# Fitting a minibinder to the strands and loops of ThiS

The site on the bacterial sulfur carrier protein ThiS poses a mixed chemical problem. Small hydrophobic side chains lie along its strands, with charged groups and glycine-bearing loops close by. An 81-residue helical minibinder has to cover the oily surface without stranding the polar groups beside it.

Target sequence: MRRGRRRVGAVIKIVVNGKDTEIEGFQSVFGLLDCLNINPLQVAVAINGEVLPRDSWAQTEIRAGDTLEIVRAVGGG

Starting binder: PSPEELERARGRRPGKTLIRLMVVLALELAEASGLPHSKEDILQMVINLYDENYEEVKGNNPVLGEQLEIVHEEFVAAARQ

This is the structural model for those sequences.
């Protein structure tokens, strides 16, 4: 039964903040943040040790085996 | 630490990347506020971000948590200046 999400097709494994994480494939950085329910206005992201400028998030595809580091402000604020 | 460990840490520096991310985020939040922030204000924001993220990362990855503990002590020492 689907509940407010697209049906899962391909699942990839990535590492987010040192934790193994499974997400639907073909996600941009914005798609990843949505999957994690993270406010993109309150975070900074690095992929494979490189800080990723916000202007690049829409066109950067998350790939299997990527290591991401995400820093966020707690409380939205 | 051995030269080989230092080389791996240099090429893989989760603690350094996390600190850079915290600085980037603090600067972006300060700019978005539209208010001037001193260097001390930015440093305090970075400390707050580190504290908010420290426990989650440490608990999920003991190796990364150890690196953050080292960076944490260095960061706290710098913040007292």
């Amino acid at each position: 039964m689907r509940r407010g999400r697209r049906r899962v097709g391909a699942v990839i494994k990535i590492v987010v903040n040192g934790k193994d994480t499974e997400i639907e494939g073909f996600q941009s950085v914005f798609g990843l943040l949505d999957c994690l329910n993270i406010n993109p206005l309150q975070v900074a992201v690095a992929i494979n040790g490189e800080v990723l400028p916000r202007d690049s998030w829409a066109q950067t595809e998350i790939r299997a085996g990527d290591t991401l580091e995400i820093v966020r402000a707690v409380g939205g604020g | 630490p051995s030269p080989e460990e230092l080389e791996r840490a240099r090429g893989r520096r989760p603690g350094k990347t996390l600190i850079r991310l915290m600085v980037v985020l603090a600067l972006e939040l300060a700019e978005a506020s539209g208010l001037p922030h001193s260097k001390e204000d930015i440093l305090q924001m970075v400390i707050n971000l580190y504290d908010e993220n420290y426990e989650e990362v440490k608990g999920n990855n003991p190796v990364l948590g150890e690196q953050l503990e080292i960076v944490h002590e260095e960061f706290v020492a710098a913040a007292r200046q």

Every structure and outcome here comes from computation, and none is measured at the bench. Each mutant is made from the working design, the best so far, and compared with it. Residues belong to the binder unless marked as ThiS or target residues.

## Helix 1 and the target's strands

Q: Should I welcome T17R with L21D, or worry?

A: Worry, since predicted binding is far worse. In helix 1, T17 rests against target E69, and L21 covers target A44, V45, A46, V51, E69 and V71. The mutant has no reliable placement. Burying aspartate on that largely oily patch is a likely cost, though T17R may contribute.

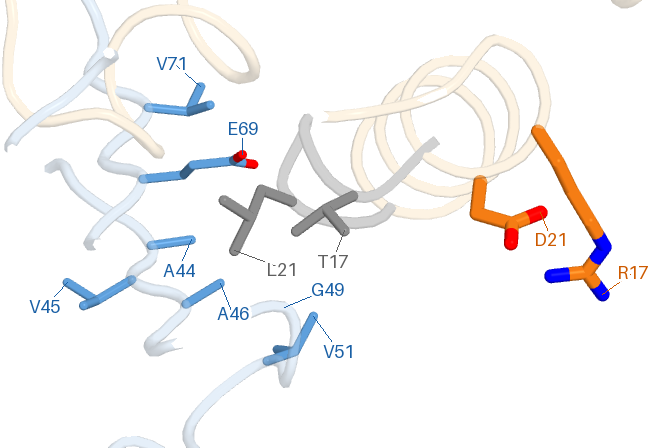
L21D and T17R near target A44, V51, E69 and V71, with old side chains gray, new ones orange and target residues blue. Dashes in these pictures mark polar contacts in a single prediction; the discussion ignores those that don't recur across predictions.

Q: In which direction does binding move with E28Q and L64T?

A: The prediction shows little movement. E28 in helix 1 forms a salt bridge with target R54, whereas neutral Q28 only grazes target V43 and R54. Position 64 in helix 3 makes no lasting contact either way. T17 gains a hydrogen bond to the backbone of target G49, which may offset the lost bridge.

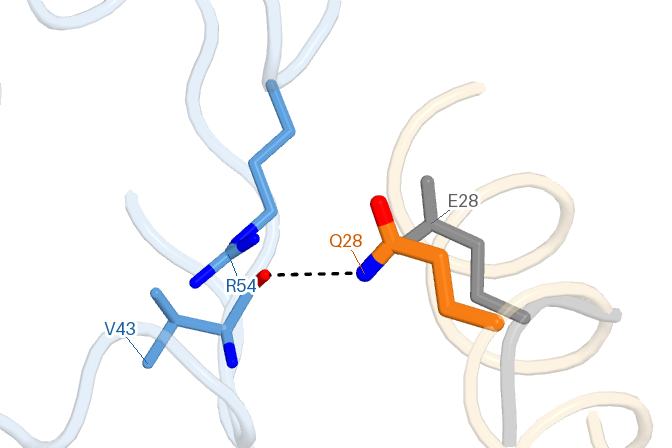
E28Q beside target V43 and R54.

Q: Up, down or flat after P14V, L21F, E28Q and V57Q?

A: Far down in the prediction, with no dependable pose. P14 only brushes target E69, V57 has no steady contact, and E28Q is tolerated in the previous mutant. Suspicion therefore falls on L21F, whose rigid ring may not fit where leucine does, but that change is not isolated.

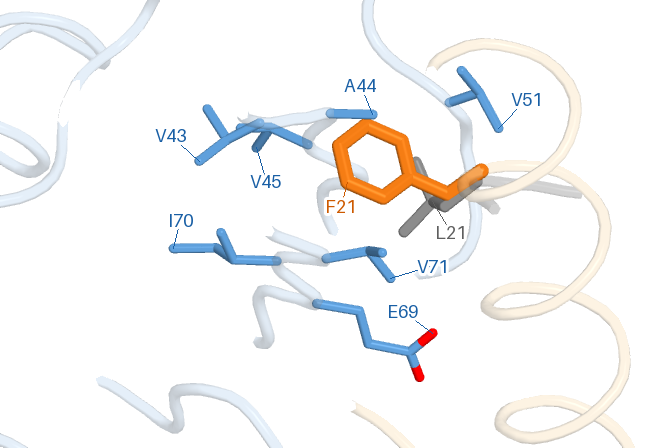
L21F among target A44, V45, V51 and V71.

Q: What happens to affinity with P14D and L25V?

A: Predicted affinity rises greatly, and this becomes the working design. L25 lies against target Q42, V43, V71 and R72, while the smaller V25 meets target A73. D14 sits near target E69, normally an unfavorable pairing of charges. Elsewhere, E56 gains a hydrogen bond to target N17, and N60 and N61 bond to the backbone of target N17 and G18, respectively. Better seating along that loop may explain the gain, but neither change can claim it alone.

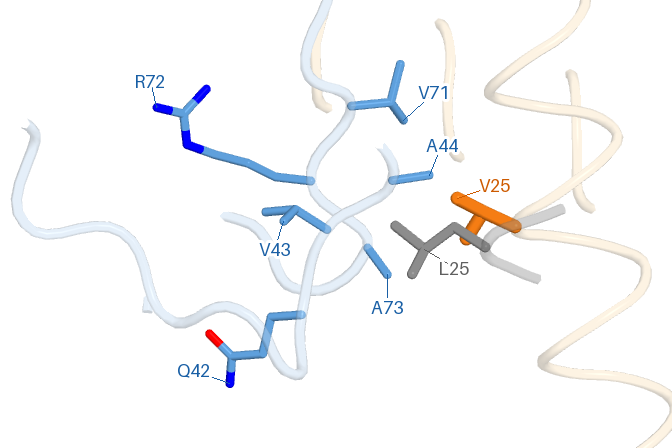
L25V near target Q42, V43, V71 and A73.

Q: How does the mutant with E4A, L21A, V25L and E52D fare?

A: It is predicted to fare better and becomes the working design, retaining D14. In helix 2, E52 only skims target R72 to V74 in the preceding design, but the shorter D52 touches target V74 and hydrogen-bonds to its backbone. A21 keeps just target V71 from leucine's broad patch, restored L25 recovers its old partners, and position 4 stays out of contact. N60 now leans on target G18, while N61 loses its bond there. The new bond from D52 plausibly helps.

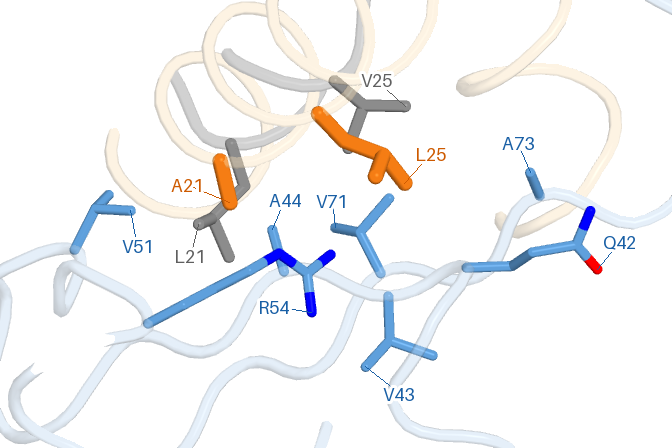
L21A and V25L facing target Q42, V43, V51 and V71.

## Around target V71 and V74

Q: A colleague asks whether M22A, K58R, P62E and V63A make binding poorer or stronger. Which is it?

A: Much poorer, by prediction. M22 in helix 1 presses on target V71, which A22 hardly reaches, and the other three positions have no steady contact before or after. The binder shifts, losing the bonds from R20 and D52 to the target backbone. Lost hydrophobic packing at 22 is the simplest guess.

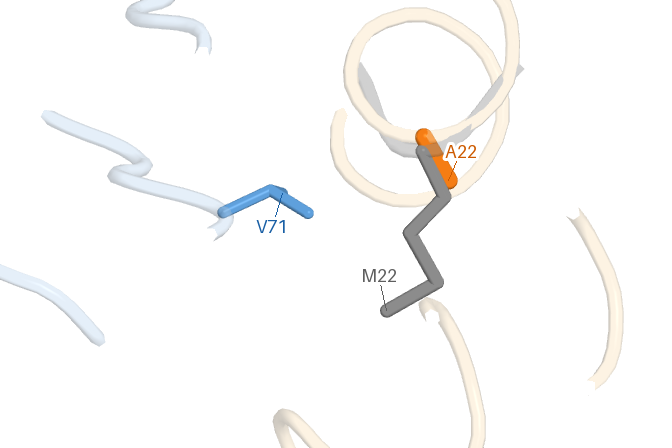
M22A beside target V71.

Q: Are V24W, D52W, V57Q and N60Q cause for hope or concern?

A: Concern, as modelled binding worsens sharply. W24 keeps target V51 and adds target P53, but W52 touches target V74 without aspartate's hydrogen bond. Q57 loses a faint touch on target N17, and Q60 gives up asparagine's hold on target N17 to K19. The pose shifts, suggesting that extra bulk cannot replace these short polar contacts.

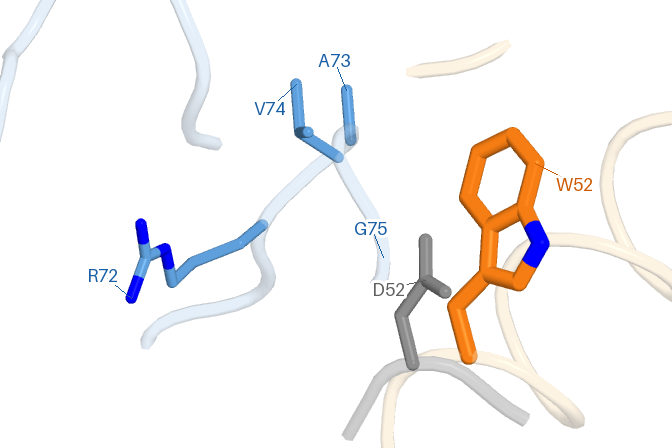
D52W alongside target R72, A73, V74 and G75.

Q: Which way do L18I and L64I move binding?

A: Steeply downward in the prediction. Position 18 in helix 1 still meets target E69, while position 64 loses its light touch on target N17 and G18. T17, N60 and N61 each lose a packing contact too. Isoleucine branches closer to the backbone and may disturb the helices, but the contacts do not fully explain so large a drop.

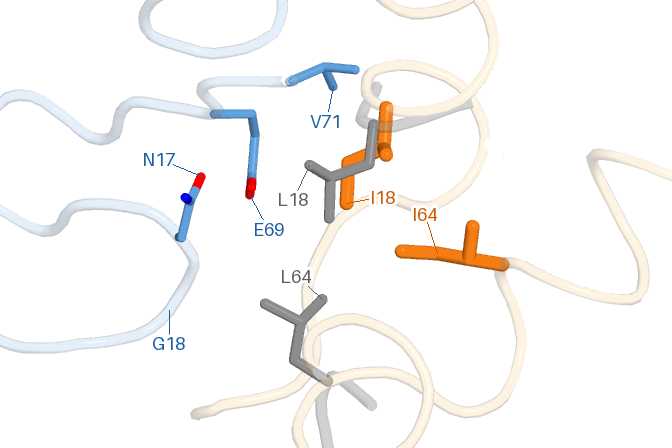
L18I and L64I with target N17, G18, E69 and V71.

Q: Is binding up, down or flat with L18A, R20N, E28R and D52N?

A: Far down, by computation, and no trustworthy pose emerges. The changes alter four contacts: L18 with target E69, R20 and D52 with the backbone of target G49 and V74, and E28 with target R54. An arginine at 28 could repel target R54, though the causes cannot be separated.

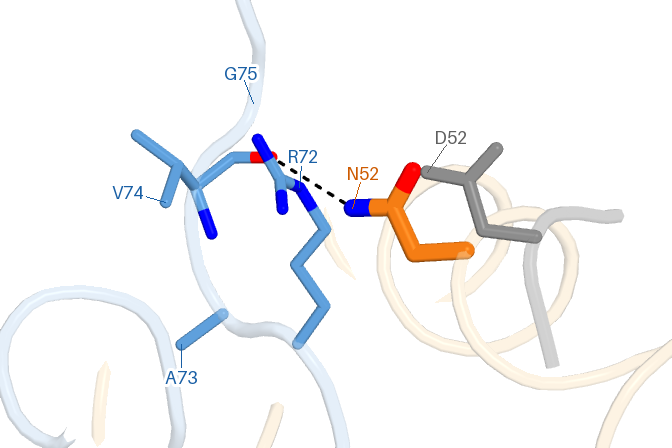
D52N near target R72, A73, V74 and G75.

Q: What do A21E and E28K do to affinity?

A: Expected affinity falls a long way, leaving the placement uncertain. Glutamate brings a charge to where A21 touches oily target V71, and lysine reverses the charge paired with target R54. Either mismatch could be responsible.

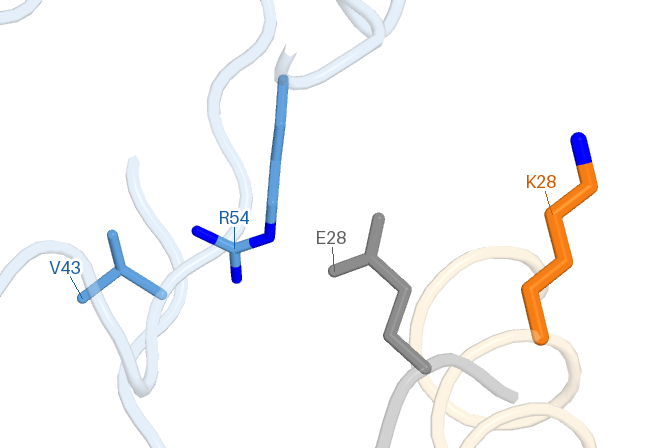
E28K beside target V43 and R54.

Q: How does the mutant carrying K16Q, A21L, E69R and E73R compare?

A: It is predicted to fare about equally, so the working design stands. Binder positions 16, 69 and 73 make no steady contact in either form. L21 regains its broad patch, including target A44 to A46, without evident benefit over alanine. Both side chains appear acceptable here.

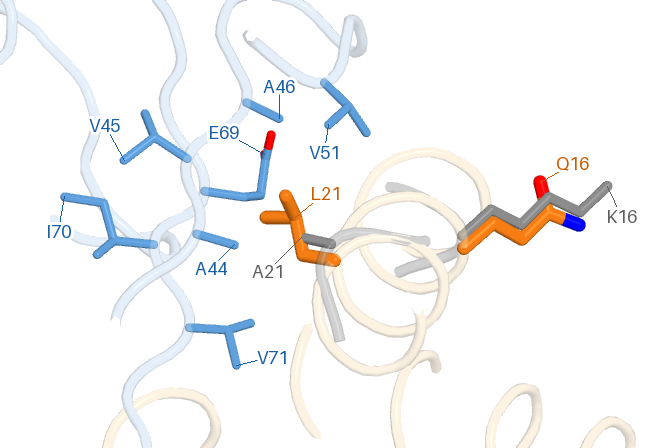
A21L and K16Q, with target A44, A46, V51 and V71.

## Helix 2, the loops and the neighboring face of helix 1

Q: My colleague and I disagree over whether D52N with E56S binds more or less strongly. What is your opinion?

A: Much less strongly, the prediction says. D52 holds the backbone of target V74, and E56 both hydrogen-bonds to target N17 and forms a salt bridge with target R72. Neither neutral replacement keeps a steady contact, so one or both carboxylates probably help secure helix 2.

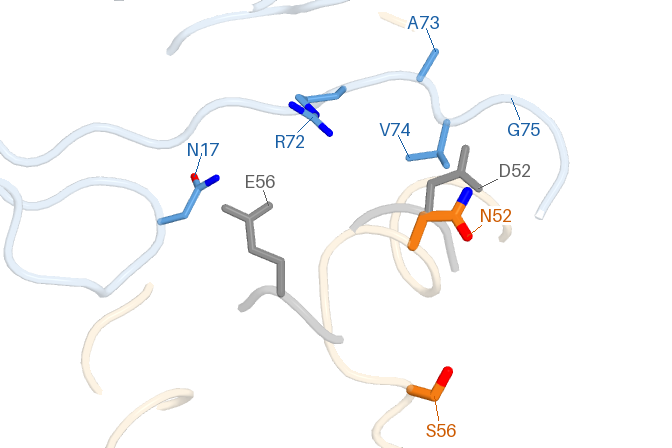
D52N and E56S near target N17, R72 and V74.

Q: Should A21I, V24L, L49Q and E56K please or trouble me?

A: They should trouble you, as computed binding is far weaker. The binder adopts a different pose: I21 trades target V71 for target G49 and E69, L24 stays with target V51, and Q49 leaves target A73 for target V71 and R72. K56 loses both of glutamate's partners, and repulsion from target R72 may contribute.

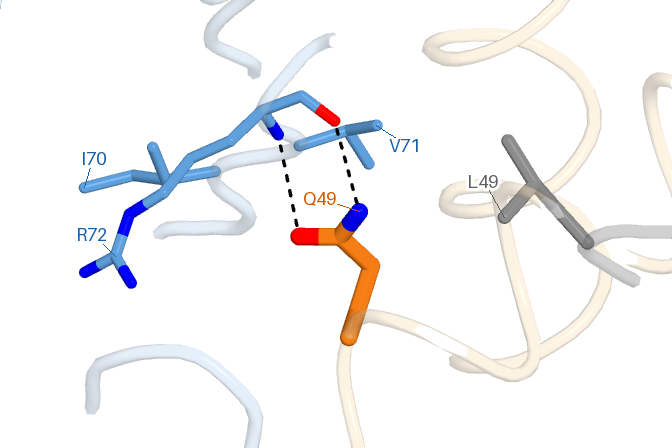
L49Q beside target I70, V71 and R72.

Q: What direction does binding take with D14N, R20S, N53E and V57K?

A: It is predicted to deteriorate greatly. N53 sits on target V71 and bonds to the backbone of target R72, whereas E53 merely brushes target N17 and I70 in a shifted pose. S20 loses arginine's bond to target G49, N14 grazes target E69, and K57 makes no lasting contact. The missing backbone bonds are a plausible cause.

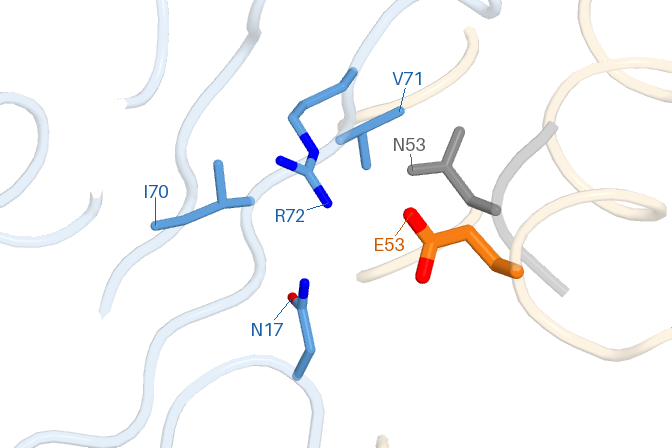
N53E with target N17, I70, V71 and R72.

Q: V57T with N61D: up, down or flat?

A: Down by a wide predicted margin. V57 lightly touches target N17, and N61, in the loop after helix 2, rests on target G18. Both contacts vanish, as does the bond from E56 to target N17. These changes scarcely alter size, so added polarity or charge may be what unsettles this edge.

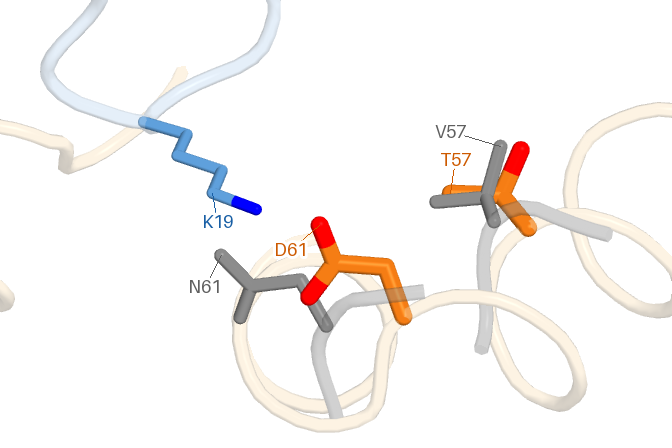
N61D and V57T, with target K19.

Q: How does affinity respond to R10Q, D14N, L18A and V57I?

A: Modelled affinity holds about steady, and the changes are not kept. Q10 loses arginine's hydrogen bond to target T67, N14 removes the like charge near target E69, and A18 still contacts that glutamate. The larger I57 settles against target N17. Gains and losses may cancel, and leucine at 18 seems dispensable in this combination.

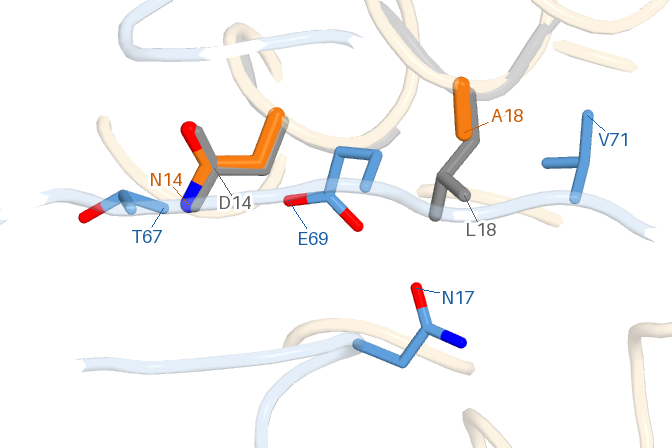
L18A and D14N near target T67, E69 and V71.

Q: A colleague wonders whether M22E with D52N binds better or worse. What should I say?

A: Say that it is predicted to bind far worse. E22 still meets target V71, but sets a charge against its hydrocarbon. N52 touches target V74 without the backbone bond, and the pose shifts. Either change could be costly.

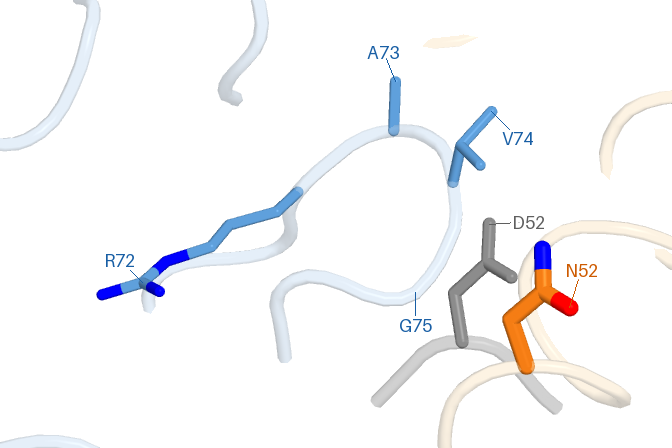
D52N beside target A73, V74 and G75.

Q: Is the combination A21Q, L25R, E56M and L64A good or bad news?

A: Bad news, with much weaker predicted binding and no credible placement. Polar Q21 and charged R25 replace nonpolar residues that sit on target V71. M56 cannot form glutamate's salt bridge to target R72, and A64 shortens a side chain that skims target N17 and G18. Several losses probably combine.

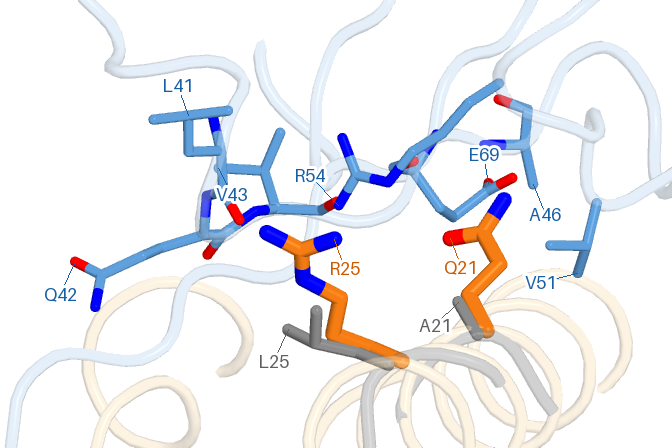
L25R and A21Q near target Q42, V43, V51 and R54.

## The whole interface

The best design carries E4A, P14D, L21A and E52D, with leucine restored at 25. It is predicted to bind far better than the start, through a confidently modelled interface.

Final binder: PSPAELERARGRRDGKTLIRAMVVLALELAEASGLPHSKEDILQMVINLYDDNYEEVKGNNPVLGEQLEIVHEEFVAAARQ

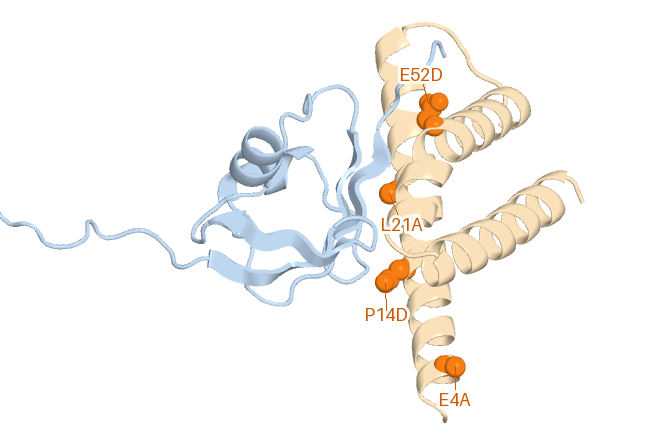
The final complex, with ThiS pale blue, the binder pale orange and side chains that differ from the start as orange spheres.

The predictions favor a nonpolar center over target V71 and its neighbors: alanine or leucine at 21, methionine at 22, and leucine or valine at 25, flanked by V24 and L49.

Around that center, they favor polar side chains that reach the ThiS backbone: R20 to target G49, D52 to target V74, N53 to target R72 and N60 to target N17. E56 links target N17 and R72, and neutral N61 rests on target G18. The salt bridge from E28 to target R54 appears optional.

The predictions argue against charge at 21, 22 or 25, an aromatic ring at 21, alanine at 22, positive charge at 28 or 56, and loss of the carboxylate at 52. Most of these lessons come from combined changes, so they remain inferences, and even a mild-looking pair such as L18I with L64I can carry a large predicted cost.